The target is a CS domain-containing protein from Biomphalaria.

Target sequence: MSDTIEPVYALSEPKNKLGYVKIKVHLKGLEVSSIENAFSKAKAKNADVKITFGDSNFDLTVSPHLEDKKMNGVHYSLVIVKLPYEIDPNKSHFQVKNDWVRVFLKKKDVSISWEYEIRTGQIASTG

Starting minibinder: SSEEEFRQQIEALEALREQGEKYITPKVRGREKIRKIMRILEKLGYDYTLDKNNRFHARLKEKQ

This is the structural model for those sequences.
Amino acid sequence: MSDTIEPVYALSEPKNKLGYVKIKVHLKGLEVSSIENAFSKAKAKNADVKITFGDSNFDLTVSPHLEDKKMNGVHYSLVIVKLPYEIDPNKSHFQVKNDWVRVFLKKKDVSISWEYEIRTGQIASTG
Amino acid sequence: SSEEEFRQQIEALEALREQGEKYITPKVRGREKIRKIMRILEKLGYDYTLDKNNRFHARLKEKQ
Repeated sequence: MSDTIEPVYALSEPKNKLGYVKIKVHLKGLEVSSIENAFSKAKAKNADVKITFGDSNFDLTVSPHLEDKKMNGVHYSLVIVKLPYEIDPNKSHFQVKNDWVRVFLKKKDVSISWEYEIRTGQIASTG
Repeated sequence: SSEEEFRQQIEALEALREQGEKYITPKVRGREKIRKIMRILEKLGYDYTLDKNNRFHARLKEKQ
């Protein structure tokens, strides 16, 4: 674990994707494949990005490929063991962009705002 | 290494501010690194608190 770091991330409730909480994760040097369109999602070109969603948790790992020259061998781990409210794991997902992963947590109860919990720091890795 | 982690944190804070992100939660170790992150957050326009686990809870200030 000494060679794995926690990425810096930002939290929001996006107006253009109602019913989700968005976690925007900065991953310097992450490269997306050259084409993303309505029929296929872009994938990471130089790293393995793995995420597992549970009913009230998730974990994200990012492992650069051996041949990668952009990420300096840095591995990332972001684990939230307990979210303040439940999510729907089957509708939760992520997107890869250059330098970013965007995680979308689908709220199980879309009527609940998570803004108080975001503002008060209740959505954070506990380590 | 902890120095690479810190460099990544600085770059990430700057990138997140460029994107206009309102709520950011970096975890930082070391007294001097904590002080440097405080100065960076203030320069970037964030209010913040630091919790018992050395995690910042930063919020972008409203424009006056």

All structures and effects described here come from computation, and none has been measured by experiment.

The first candidate, E11S/Q19F/I24V, is predicted to impair binding severely relative to the starting design, which remains the template. In the binder's first helix, Ser11 gives up the glutamate's salt bridge to target Lys28, and Phe19 loses the glutamine's contacts with target Lys24 and Trp100. In the binder's first strand, Val24 gains a backbone hydrogen bond to target Tyr9. The helix losses may outweigh that gain, but the substitutions cannot be judged separately.

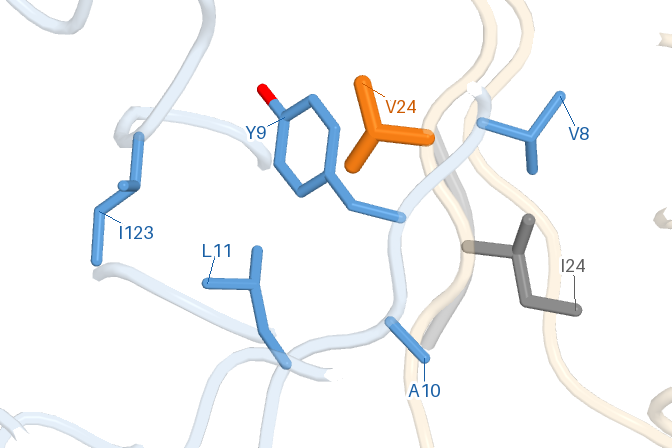
I24V beside target Val8, Tyr9, Ala10 and Leu11, with the old side chain gray, the new one orange and target residues blue. Only one of the repeated predictions is pictured each time, with dashes for its possible hydrogen bonds; a bond that most other predictions lack is treated as absent in the text.

R59H, in the binder's third strand, is computed to be strongly unfavorable. Arg59 lies against target Arg119 despite their shared positive charge, whereas histidine makes no lasting contact. Arginines can stack against each other, so this contact may be worth more than the repulsion costs.

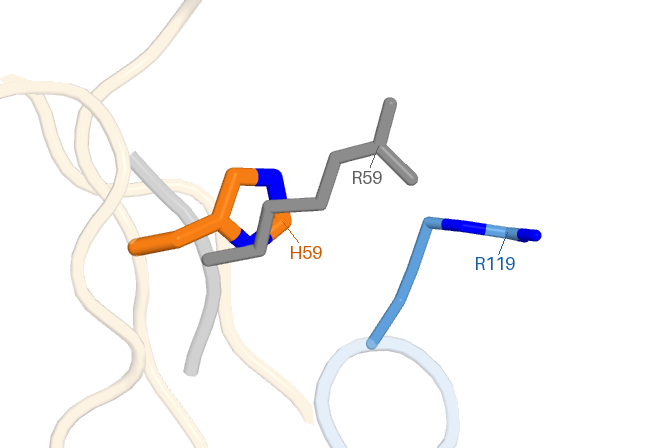
R59H with target Arg119.

K33Y is predicted to be tolerated, scoring level with the template, and is not adopted. Neither side chain at this position in the binder's second helix engages the target. Some contacts disappear elsewhere, including the backbone bond from binder Thr25 to target Tyr9, with no evident cost.

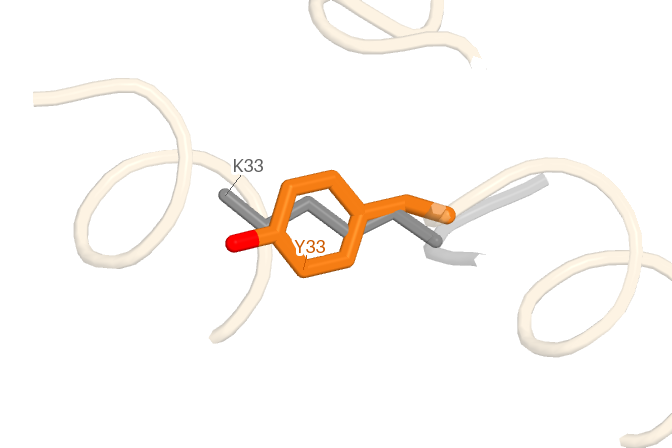
K33Y, with no target residue near enough to be drawn.

E5L/E11W/A15L scores far below the template. In the template, these first-helix positions meet target Ile5, Lys28, His26 and Trp100. The candidate cannot be placed reliably on the target, so its new contacts are unknown. Losing the salt bridge and adding bulk are both possible causes.

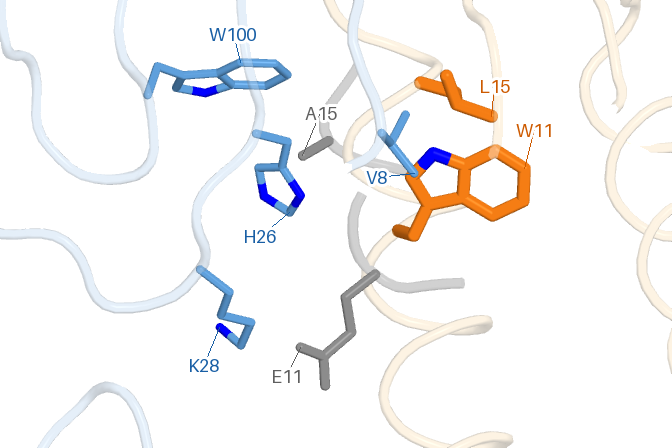
E11W and A15L with target Val8, His26, Lys28 and Trp100.

Q9W is predicted to impair binding. Like the glutamine, the tryptophan rests on target Val8, and its larger ring finds no additional partner. Neighboring binder Gln8 loses contact with target Ile5 and Lys28, which suggests that the bulk disturbs how the helix sits.

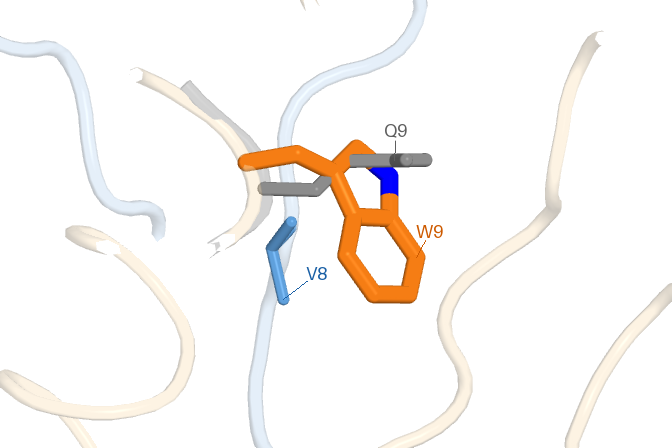
Q9W with target Val8.

On its own, A15L is predicted to improve binding, and it becomes the template. Binder Ala15 touches target His26 and Trp100, while leucine contacts only Trp100, probably covering the indole ring better than a methyl group can. Binder Leu16 moves from target Val8 and Tyr9 to Ala10, and binder Tyr23 and Lys27 gain contacts with target Leu11 and Glu6, respectively. The earlier triple's poor result therefore seems to involve its other substitutions.

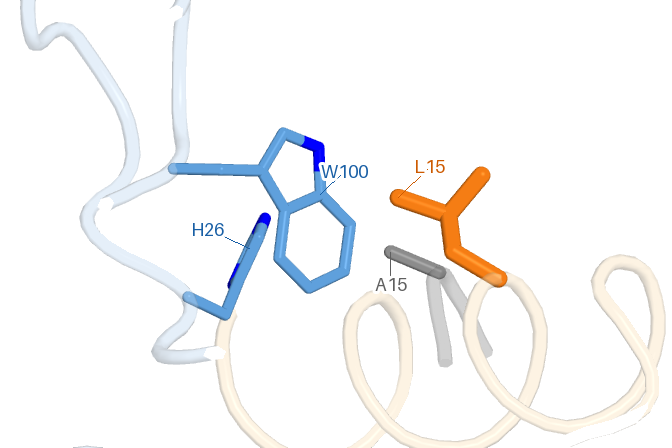
A15L with target His26 and Trp100.

Y23V is predicted to be highly damaging. Tyr23, in the binder's first strand, pairs its backbone with target Leu11, lies against Leu11, Ile118 and Arg119, and hydrogen-bonds to Glu115. Valine keeps none of this and only grazes target residues 8 to 10. Binder Thr25 also loses its backbone bond to target Tyr9, so the tyrosine may anchor the whole strand pairing.

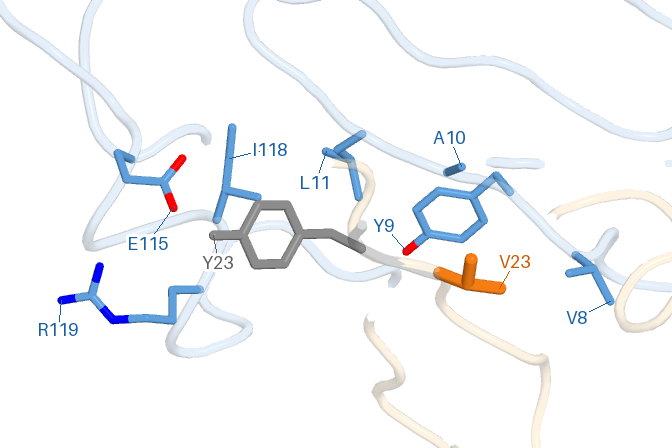
Y23V with target Leu11, Glu115, Ile118, Arg119 and residues 8 to 10.

Q8D/N53T/R59Y is computed to be very unfavorable. It replaces binder Gln8, which hydrogen-bonds to target Tyr76, binder Asn53, a loop residue touching target Gly127, and binder Arg59, which in this template bonds to the backbone of target Arg119. No trustworthy arrangement of the complex emerges, although the R59H result makes the lost arginine a suspect.

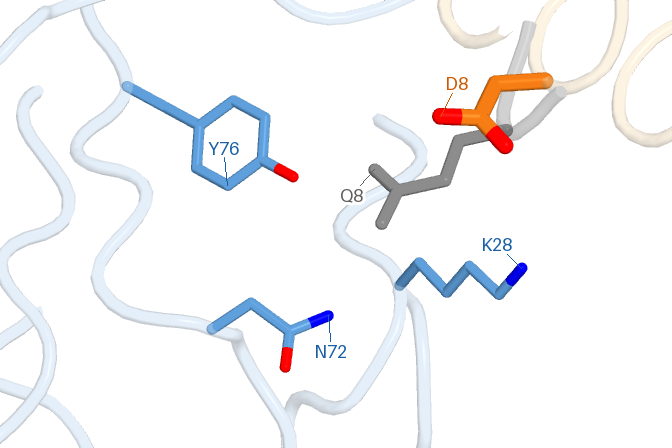
Q8D with target Lys28, Asn72 and Tyr76.

L15Y/L16I/N53F falls far below the template. Binder Tyr15 adds contact with target His26 and a hydrogen bond to Trp100, Ile16 trades target Ala10 for Val8, and Phe53 reaches target Thr126 as well as Gly127. These local gains do not explain the result. Losses elsewhere, including binder Pro26 against target Val8, may reflect a poorer overall fit.

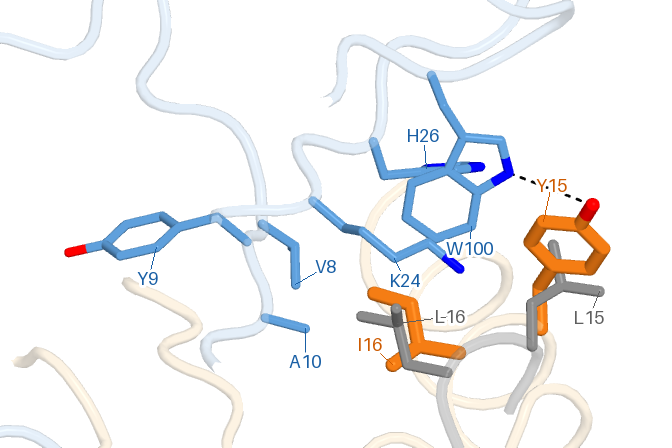
L15Y and L16I with target Val8, Ala10, His26 and Trp100.

Q19M leaves predicted binding essentially unchanged, and the template keeps its glutamine. Methionine preserves the contact with target Trp100 but not the hydrogen bond to target Lys24, and binder Glu21 loses its salt bridge to the same lysine. These polar links appear dispensable, at least with a flexible side chain still against the tryptophan.

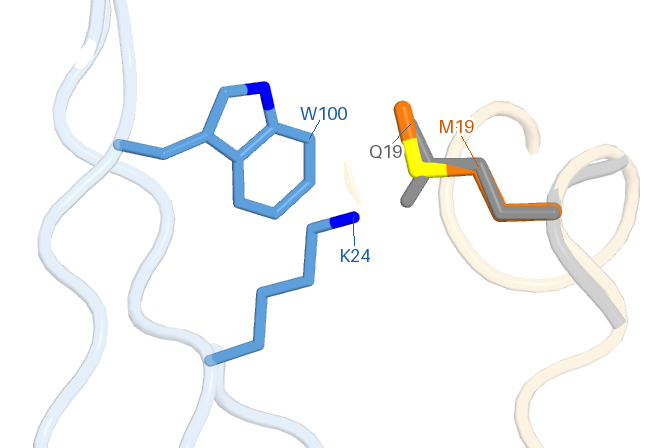
Q19M with target Lys24 and Trp100.

E11Q/I24T/H57F is predicted to impair binding greatly. It removes the binder charge facing target Lys28, makes the lightly engaged strand position 24 polar, and replaces the third-strand histidine lying on target Gly121. The modelled complex is too uncertain to show which change matters.

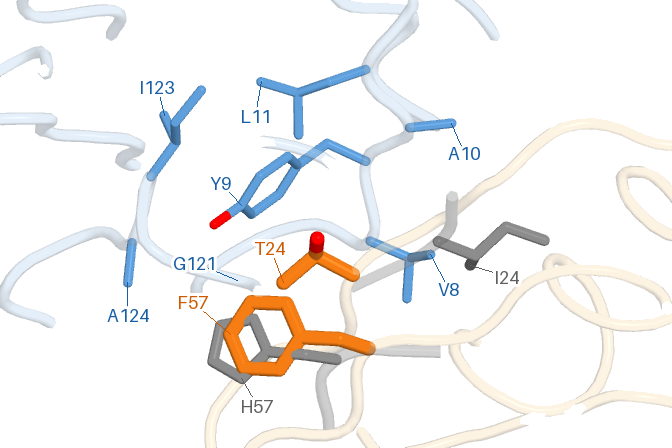
I24T and H57F with target Tyr9, Ala10, Gly121 and Ala124.

L15Q/Y23L/H57L scores below the template. Binder Gln15 touches target His26 instead of Trp100, and Leu23 exchanges all the tyrosine's partners for target Val8, while Leu57 stays on target Gly121. The binder shifts and its Thr25 loses the backbone bond to target Tyr9, as with Y23V, again suggesting that Tyr23 holds the strand in place.

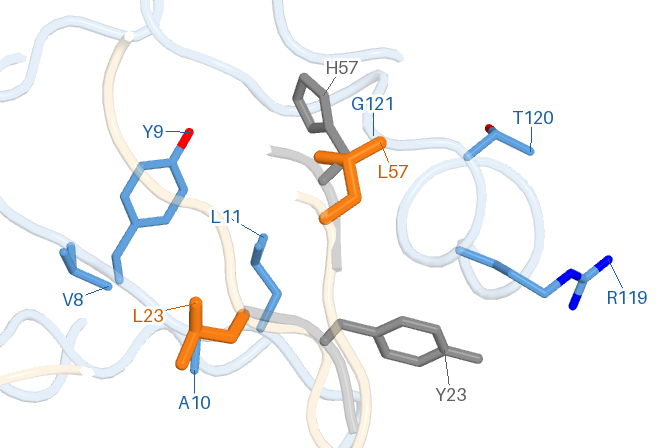
Y23L and H57L with target Val8, Leu11, Arg119 and Gly121.

E11Y/N53D/H57Y is computed to be unfavorable. Binder Tyr11 forfeits the salt bridge and only brushes target Lys28, and Asp53 leaves target Gly127 for a faint contact with Thr126. Binder Tyr57 adds target Ala124 to its contact with Gly121, which apparently does not compensate.

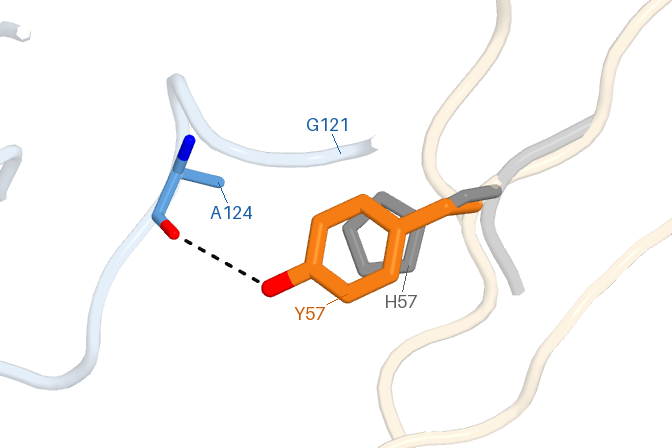
H57Y with target Gly121 and Ala124.

E5K/I24M/R59I is predicted to be very damaging. Binder Lys5 forms a salt bridge with target Asp3 while still touching Ile5, and Met24 remains marginal to the interface. Binder Ile59 contacts target Arg119 but cannot hydrogen-bond to its backbone as arginine does. That loss is a plausible cause, and it could mask any benefit from the lysine.

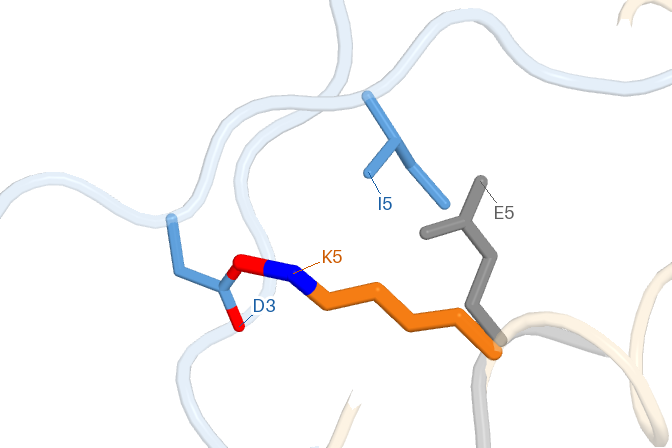
E5K with target Asp3 and Ile5.

Q8Y/L16I/R59H scores well under the template, by a large margin. Binder Tyr8 spreads across target Ile5, Pro7, Val8, His26, Lys28 and Tyr76, bonding to the backbones of Val8 and His26. However, the binder shifts, its Leu15 leaves target Trp100, Ile16 loses target Ala10, and His59 again has no stable partner. Since R59H alone is strongly unfavorable in the predictions, the value of Tyr8 remains open.

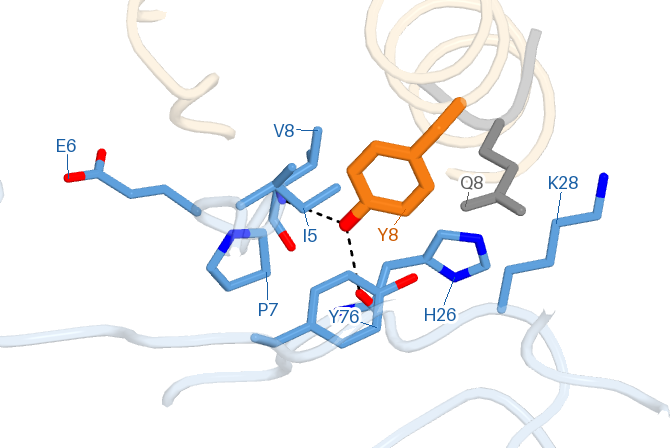
Q8Y with target Ile5, Pro7, Val8, His26, Lys28 and Tyr76.

T25V/N53H/E62P is predicted to be advantageous and becomes the template. Binder Val25 keeps the threonine's backbone bond and side-chain contact with target Tyr9, offering the ring a fully nonpolar surface. Binder His53 retains target Gly127 and adds contact with Thr126, including a hydrogen bond to its backbone. Loop position 62 stays clear of the target as either glutamate or proline, though proline could stiffen the binder's tail. Any of the three may contribute.

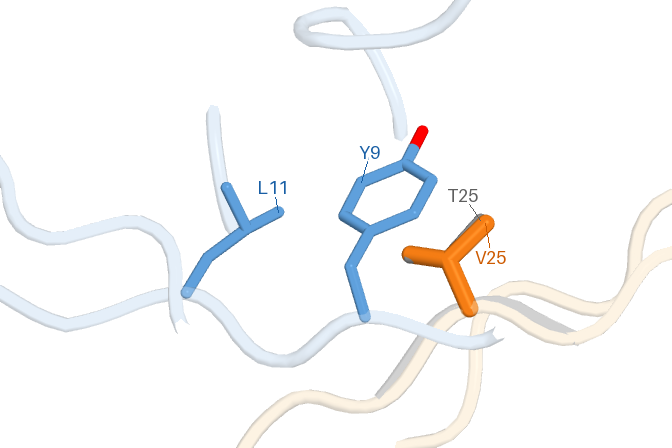
T25V with target Tyr9 and Leu11.

The best design overall thus carries A15L/T25V/N53H/E62P. It scores far above the starting design, and its interface is predicted with confidence.

Final sequence: SSEEEFRQQIEALELLREQGEKYIVPKVRGREKIRKIMRILEKLGYDYTLDKHNRFHARLKPKQ

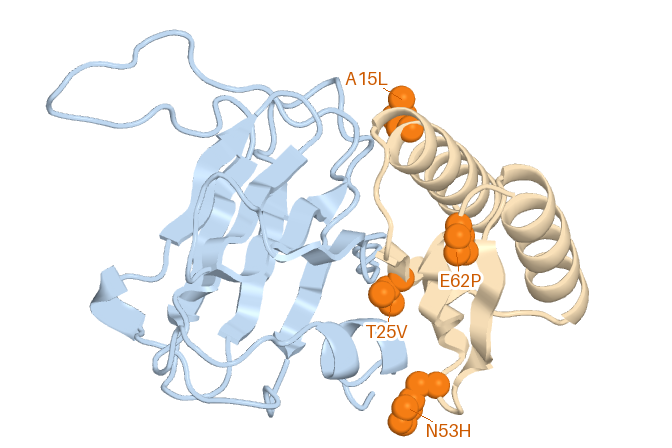
The final complex, with the target pale blue, the binder pale orange and the side chains that differ from the start as orange spheres.

For this target, the predictions favor a binder strand paired with target Tyr9 and Leu11, flanked by a helix over target Val8, His26 and Trp100. Binder position 23 is best served by tyrosine, which spans target Glu115, Ile118 and Arg119, and position 59 by arginine, despite the like charge of target Arg119. Leucine at binder position 15, against target Trp100, is the only gain shown by a single substitution. Valine at 25 and histidine at 53 are favored as a set with proline at 62, while position 19 accepts glutamine or methionine.

Binder Glu11, opposite target Lys28, is worth keeping, as are Gln8, Leu16 and His57, although all were replaced only in combinations. Binder Arg55, which forms a salt bridge with target Glu6 and bonds to the target's C-terminal backbone, was never varied. The predictions argue against small aliphatic residues at binder position 23, replacing the arginine at 59 and tryptophan at 9. They also caution against trusting extra local contacts when the rest of the binder loses its fit.